User: The target is a DUF2442 domain-containing protein from Pseudomonadota.

Target sequence: MYWDVKVVKPLSDYRIYVEVEDGRKGVFDMKPYLDRGIFRELKDVHYFNQVGIVFGAVTWPNEQDIAPETLLEEMRPLESVAT

Starting nanobody, numbered sequentially: QVQLQESGGGLVQAGGSLRLSCAASGRGFIPLSMGWYRQAPGKERELVATISRFGLPFYADSVRGRFTIARDNAKNTVYLQMNSLNPEDTAVYYCNARVRDYSTRRAGYYWGQGTQVTVSS

The two are predicted to dock like this:
């Protein structure tokens, strides 16, 4: 199971939009993680908005990261959100 | 070139516990995420648990609350503590690591050879 994230965009309310190279799209909610160690930095919205992709994984500049498998299992698919 | 070595599998009675370990080694090894998958006979390999480099874990619904994943980045080792085992947990358990591949700017994926876990009633 090898999927890299190809698109990430920050959204309001500590969410991110993601597109995976296999064509899946979704919205992932970071709020459950904002009190965990280095992820506390994400509470600053200016910093949160600096999210990017490093080696196929969603990554912030100070190396907070999400495994692609976690994204795929927990994100809300765009089609279910758009209905 | 990355090598993953699993250990800790075996036979256990239902309700019992096992702890799996997976040590990663290799020149230039810089892991991104590590995790555990399992495959029972006649079934597809399925994700059990994964943990990001800085310790953000994820668990499949079938093991949530019973299994705990942890990693020791100094030793490049990931652990899976499996509690309250039942016969449905019987499978070969595979360690996995995503590793930076600077030549492609993508992840390389590496697998261990597997360790058998058998849960009897």
């Amino acid at each position: 199971m090898y999927w890299d994230v190809k698109v990430v965009k920050p959204l309001s309310d500590y969410r991110i939009y993601v597109e995976v190279e296999d064509g899946r799209k979704g919205v992932f909610d970071m709020k459950p993680y904002l009190d965990r160690g280095i992820f506390r930095e994400l509470k600053d919205v200016h910093y949160f908005n600096q999210v990017g992709i490093v080696f196929g994984a969603v990554t912030w500049p100070n190396e907070q990261d999400i495994a692609p498998e976690t994204l795929l299992e927990e994100m809300r698919p765009l089609e279910s959100v758009a209905t | 070139q990355v090598q993953l070595q699993e250990s800790g599998g075996g036979l256990v009675q239902a309700g019992g516990s096992l702890r799996l370990s997976c040590a990663a080694s290799g020149r230039g090894f810089i892991p991104l995420s590590m995790g555990w998958y399992r495959q029972a006979p006649g079934k597809e390999r399925e994700l059990v648990a994964t943990i990001s480099r800085f310790g953000l874990p994820f668990y499949a619904d079938s093991v949530r609350g019973r299994f705990t994943i942890a990693r020791d980045n100094a030793k490049n080792t990931v652990y899976l503590q499996m509690n309250s085992l039942n016969p449905e947990d019987t499978a070969v358990y595979y360690c996995n690591a995503r590793v930076r591949d600077y030549s492609t700017r993508r992840a390389g994926y590496y697998w261990g050879q597997g360790t058998q876990v058998t849960v009897s009633s």

Advisor: Every structure and effect on binding described here comes from calculation, with nothing measured.

User: The first trial combines S33A in the nanobody's CDR1, S52M in CDR2 and R100K in CDR3. What happens?

Advisor: The starting design has no reliable placement on the target, so the old residues have no known partners. Predicted affinity falls. The variant's placement is also uncertain, and no single substitution can be blamed. The starting design remains the template, the best design so far.

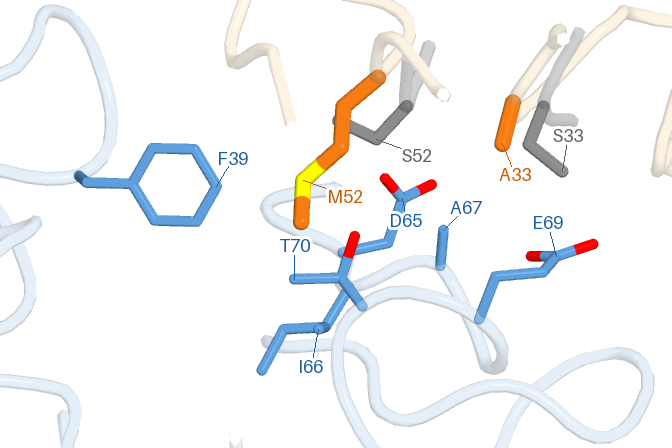
S52M and S33A near target D65, A67 and E69, with old side chains gray, new ones orange and target residues blue. Here and below, any dashes link polar atoms that lie close in one sampled model; the text counts only contacts that most of the models share.

User: What about R98K in CDR3?

Advisor: R98 has no assignable contacts either. The calculation disfavors lysine. It keeps the charge but offers fewer hydrogen-bond donors than arginine, which may matter, though there is no trustworthy pose to check.

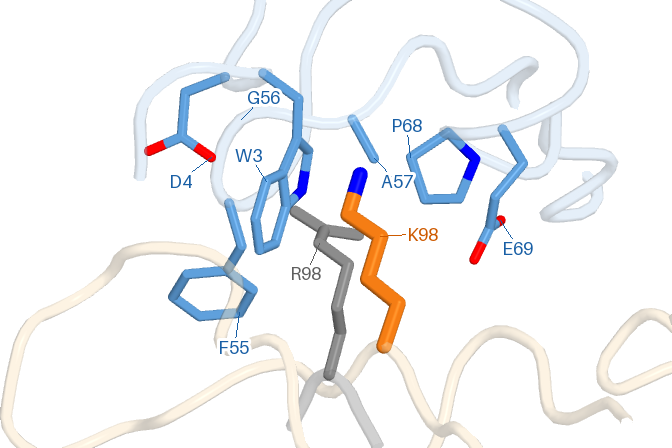
R98K with target D4, F55, G56 and P68.

User: And L56R in CDR2, with R106Y and A107G in CDR3?

Advisor: The original partners are again unknown. This combination is expected to hurt. It relocates a positive charge and adds a flexible glycine, but the unsettled model cannot show which matters.

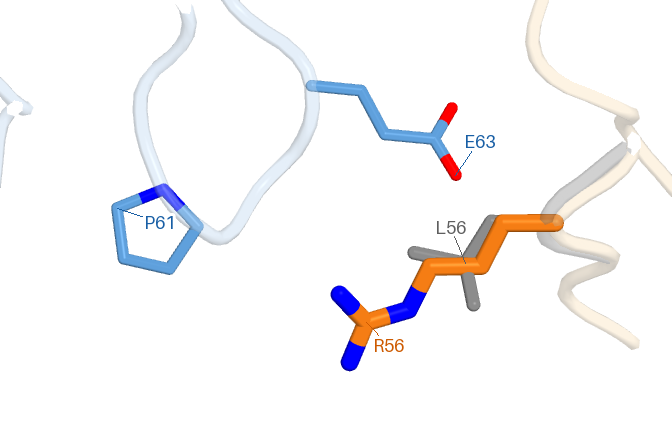
L56R near target P61 and E63, with the old binder laid onto the new pose.

User: Suppose R106M is made alone.

Advisor: R106 cannot be placed against any target residue with confidence. Replacing it is predicted to be harmful. Methionine keeps a long side chain and removes the charge, but no dependable contacts explain the loss.

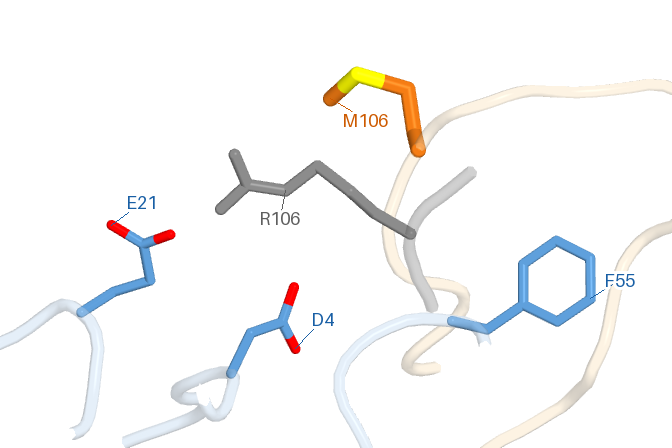
R106M with target D4, E21 and F55.

User: How does F54Y in CDR2 fare?

Advisor: What F54 touches is unclear at this stage. Predicted affinity is about unchanged. The added hydroxyl does not settle the pose, and the template keeps phenylalanine.

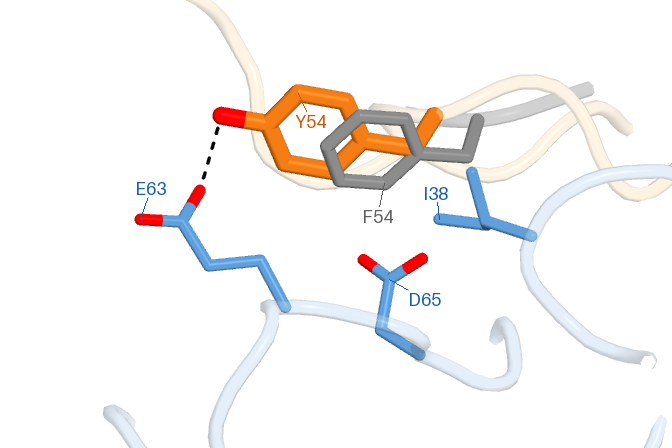
F54Y with target I38, E63 and D65.

User: And T104S in CDR3?

Advisor: T104 has no established partner. Removing its methyl group is predicted to be harmless, but it brings no gain or clearer placement and is not retained.

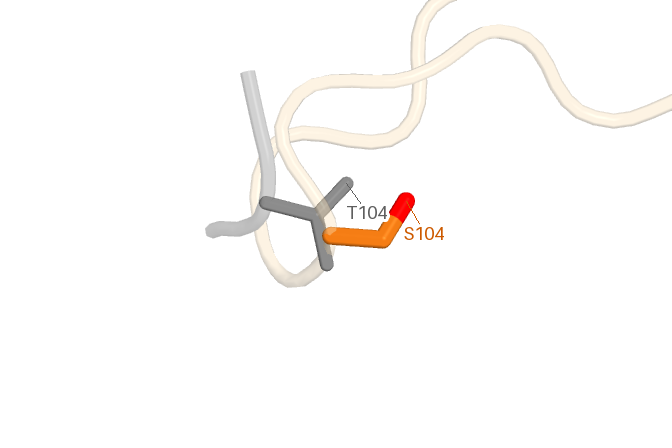
T104S, with no target residue close enough to be drawn.

User: What does L56F do?

Advisor: The leucine's contacts are still undefined. The calculation is roughly indifferent to the larger aromatic side chain. With both poses uncertain, this says little about the space available, and leucine stays.

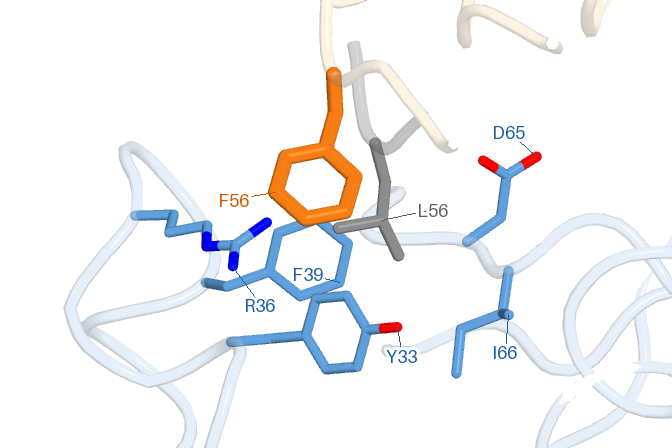
L56F with target Y33, F39 and I66.

User: What about T50V in CDR2?

Advisor: T50 likewise has no reliable contacts. Here predicted affinity rises, and the nanobody now takes a credible pose, with V50 against target A67 and E69. Valine has nearly threonine's shape, with a methyl in place of the hydroxyl, so it may spare the cost of burying a polar group. T50V enters the template.

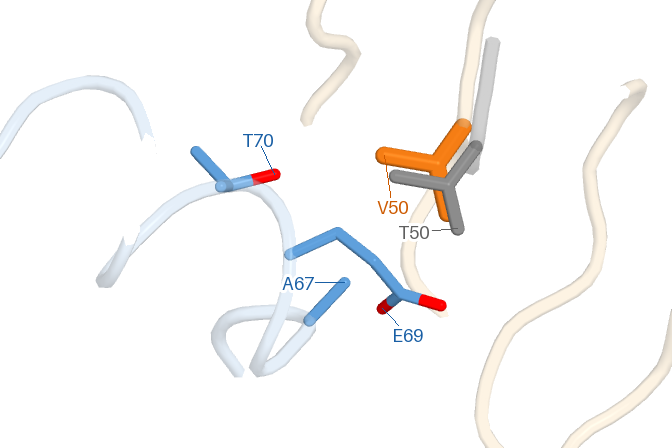
T50V with target A67, E69 and T70.

User: Next come R100L, A107P and G108N, all in CDR3.

Advisor: In the template, R100 rests against target F55, the backbone of A107 hydrogen-bonds to target Y2, and G108 has no consistent partner. The calculation strongly favors the trio, which is carried forward.

L100 still meets target F55, P107 lies against target D4, and N108 makes no lasting contact. Elsewhere, nanobody L32 gains target F55, and nanobody S33 hydrogen-bonds to target E69. Nanobody S52 takes over from S33 and V50 against target A67, while losing a hydrogen bond to the target's D65 backbone. Leucine plausibly suits the phenyl ring and proline may stiffen the loop, but this trial cannot divide the credit.

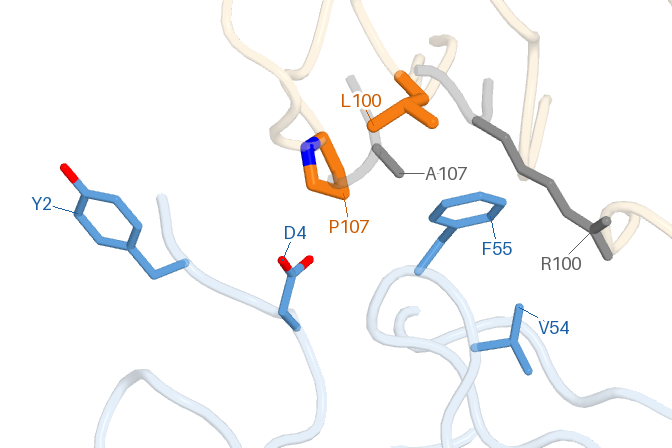
A107P and R100L with target Y2, D4 and F55.

User: What if L56F is combined with R98S and Y109H in CDR3?

Advisor: L56 now sits against target Y33, F39 and I66, and Y109 against target W3. R98 forms a salt bridge with target D4, hydrogen-bonds to the target's F55 backbone and touches its P68. Predicted affinity falls sharply, and the pose becomes unreliable. Serine lacks arginine's reach and charge, making R98S a likely cause, though the other substitutions may contribute.

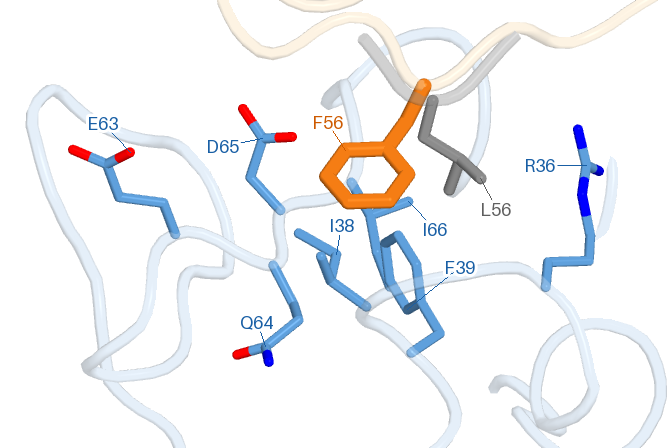
L56F near target F39 and I66, with the variant laid onto the earlier design's pose.

User: What about L100R alone?

Advisor: L100 contacts target F55. Restoring arginine is strongly disfavored by the calculation, even though R100 keeps that contact and adds a salt bridge to target E63. The interface rearranges: target E69 loses its hydrogen bond from nanobody S33 and gains one from framework Y37, while framework L47 moves from target E73 to E69. An uncharged, hydrophobic side chain seems to suit position 100 better, which suggests that R100L contributes to the earlier gain.

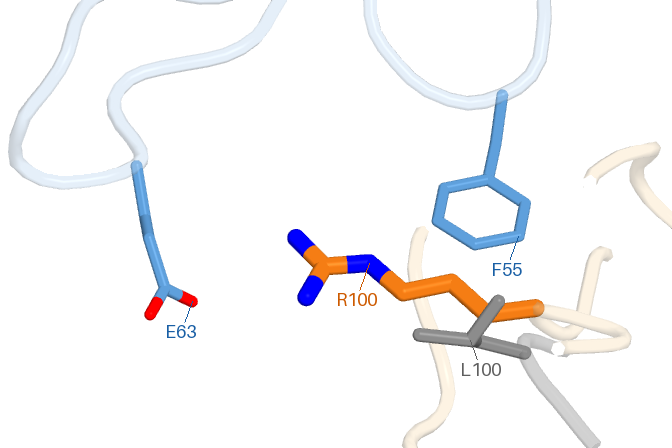
L100R with target F55 and E63, with the old binder laid onto the new pose.

User: How about L32Y in CDR1, together with F54V and Y109D?

Advisor: L32 touches target F55, and Y109 touches target W3. F54 lies along target E63 and D65, with its backbone hydrogen-bonded to D65. The set is expected to hurt badly, and no dependable pose remains. Tyrosine could crowd position 32, valine covers less surface, and aspartate brings negative charge to an acidic target, but these effects cannot be separated.

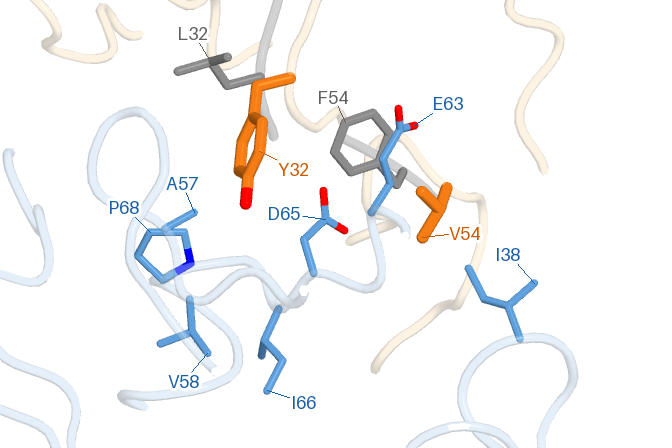
F54V and L32Y with target A57, E63 and D65.

User: And L32F by itself?

Advisor: The leucine is one of target F55's neighbors. Predicted affinity falls steeply. F32 still reaches F55, and nanobody S52 gains target I66, but P107 loses target D4. The rigid ring may fit less well than leucine, although these small contact changes do not fully explain the drop.

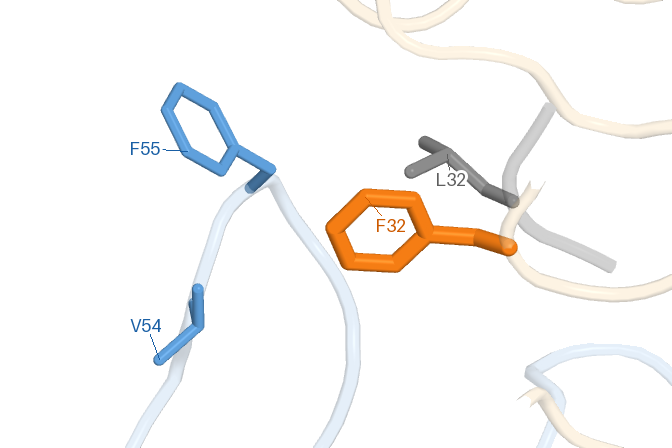
L32F with target V54 and F55.

User: What does Y109L do?

Advisor: Y109 leans on target W3. Leucine is predicted to be harmless and keeps that contact, so hydrophobic bulk may be enough here. With no clear gain, the template retains tyrosine.

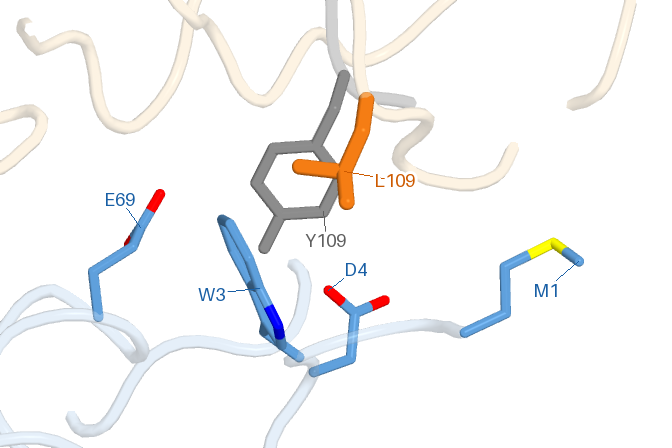
Y109L with target M1, W3 and D4.

User: What happens with S52M alone?

Advisor: S52 hydrogen-bonds to target D65 and nestles against D65 and A67. Methionine is predicted to be very harmful, leaving the placement uncertain. It removes the hydroxyl and probably demands more room than this spot offers.

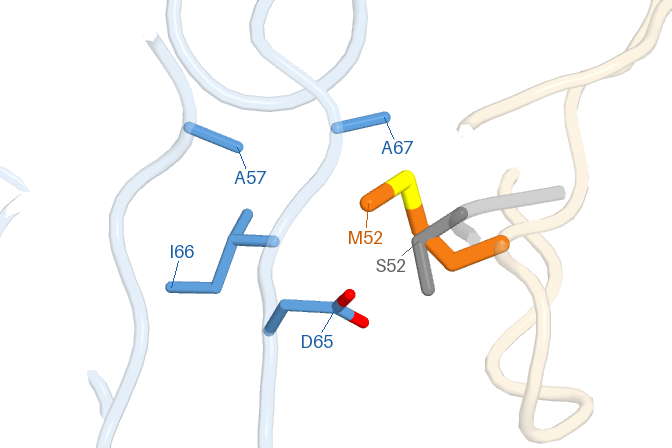
S52M with target D65, I66 and A67.

User: Now take L32F, F54L and P107G together.

Advisor: L32 meets target F55, F54 meets target E63 and D65, and P107 meets target D4. The calculation strongly disfavors this combination. F32 shifts to target A57, and G107 only grazes target F55. L54 keeps the backbone bond to D65 and lies against target I38, F39, E63 and Q64. Nanobody S33 loses its bond to target E69, and L56 loses target I66. Since L32F is predicted to be very harmful alone, the other two substitutions cannot be judged.

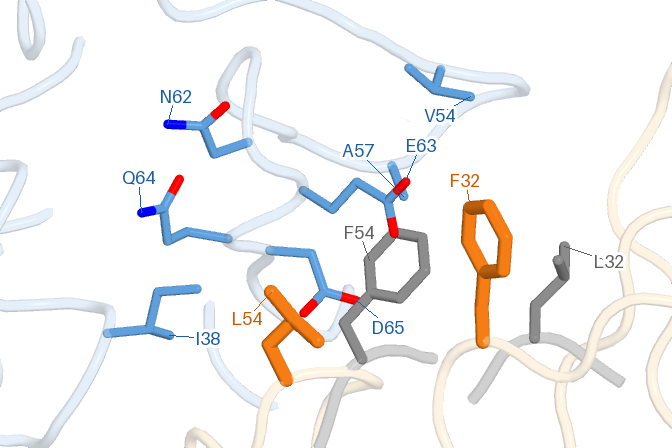
F54L and L32F with target I38, A57, E63 and D65.

User: What about F58W in CDR2 with L100Y?

Advisor: F58 rests on T70, E73 and E74 of a target helix, and L100 on target F55. The pair is expected to help and joins the template. W58 keeps the helix contacts and adds a hydrogen bond to E74, which its indole NH can donate and phenylalanine cannot. Y100 stays against target F55, where nanobody I30 now joins it, while L56 loses target I66. Both new rings plausibly suit their neighbors, but neither is tested alone.

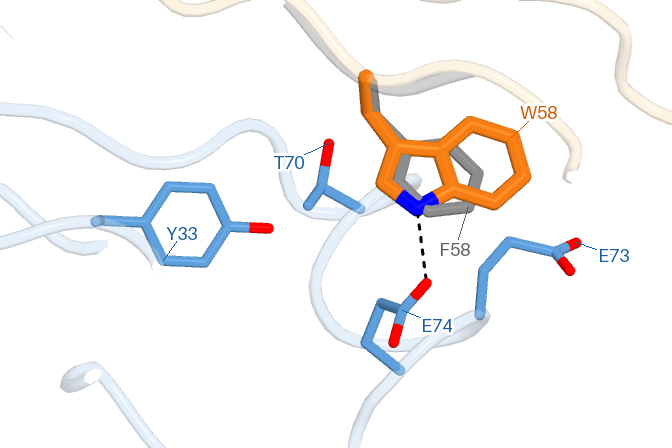
F58W with target T70, E73 and E74.

User: And L32M, S33V and F54R?

Advisor: L32 contacts target F55, S33 hydrogen-bonds to target E69, and F54 lies along target E63 and D65. Predicted affinity falls a long way, and the pose is no longer trustworthy. Valine cannot replace the serine's hydrogen bond, which is one possible cause. Placing arginine near acidic residues is not enough to rescue the set.

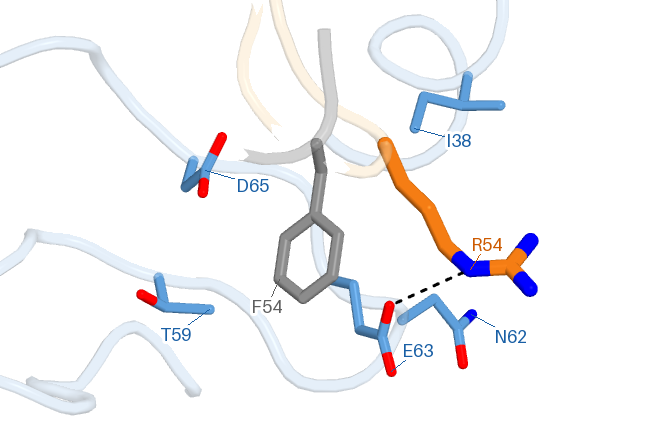
F54R with target I38, E63 and D65.

User: What about S33A, S52T and L56R?

Advisor: S33 and S52 hydrogen-bond to target E69 and D65 respectively, with S52 also touching A67. L56 lies against target Y33 and F39. The trio is expected to hurt severely, and the nanobody cannot be placed reliably. A lost hydroxyl, an extra methyl in a snug spot and a charge replacing a hydrophobic contact could each contribute.

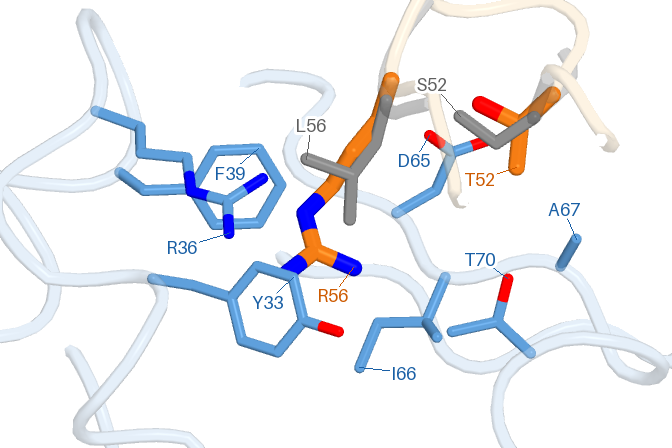
L56R and S52T near target Y33, F39, D65 and A67, with the variant laid onto the earlier design's pose.

User: Which design comes out best overall?

Advisor: The template carrying T50V, F58W, R100Y, A107P and G108N has a confidently modelled interface and far higher predicted affinity than the start.

Final sequence: QVQLQESGGGLVQAGGSLRLSCAASGRGFIPLSMGWYRQAPGKERELVAVISRFGLPWYADSVRGRFTIARDNAKNTVYLQMNSLNPEDTAVYYCNARVYDYSTRRPNYYWGQGTQVTVSS

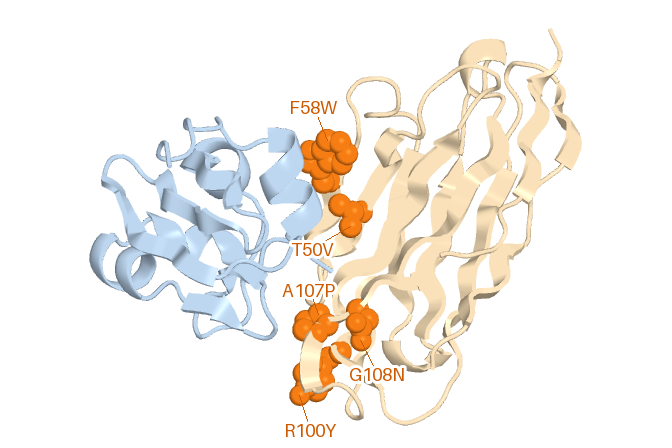
The final complex, with the target pale blue, the nanobody pale orange and side chains that differ from the start as orange spheres.

User: What does this target want from a binder?

Advisor: The predictions favor hydrophobic cover for the target's loop residue F55, supplied by nanobody I30, L32 and Y100, with R53 alongside. Along the target's E69 to E74 helix, they favor valine at nanobody position 50 and, as part of a pair with Y100, tryptophan at 58. Nanobody L56 covers target Y33 and F39, while tyrosine or leucine at 109 serves against target W3.

The target's acidic residues take well-placed polar partners: S33 for E69, S52 and the backbone of R53 and F54 for D65, and R98 for D4, beside P107. Support for keeping S33, F54, L56 and P107 is less direct, because their losses come only in combinations.

The clearest things to avoid are phenylalanine at nanobody position 32, methionine at 52 and arginine at 100. Lysine at 98 and methionine at 106 are also disfavored, though in uncertain poses. Even on this acidic surface, a new salt bridge can come with lower predicted affinity when the surrounding fit shifts.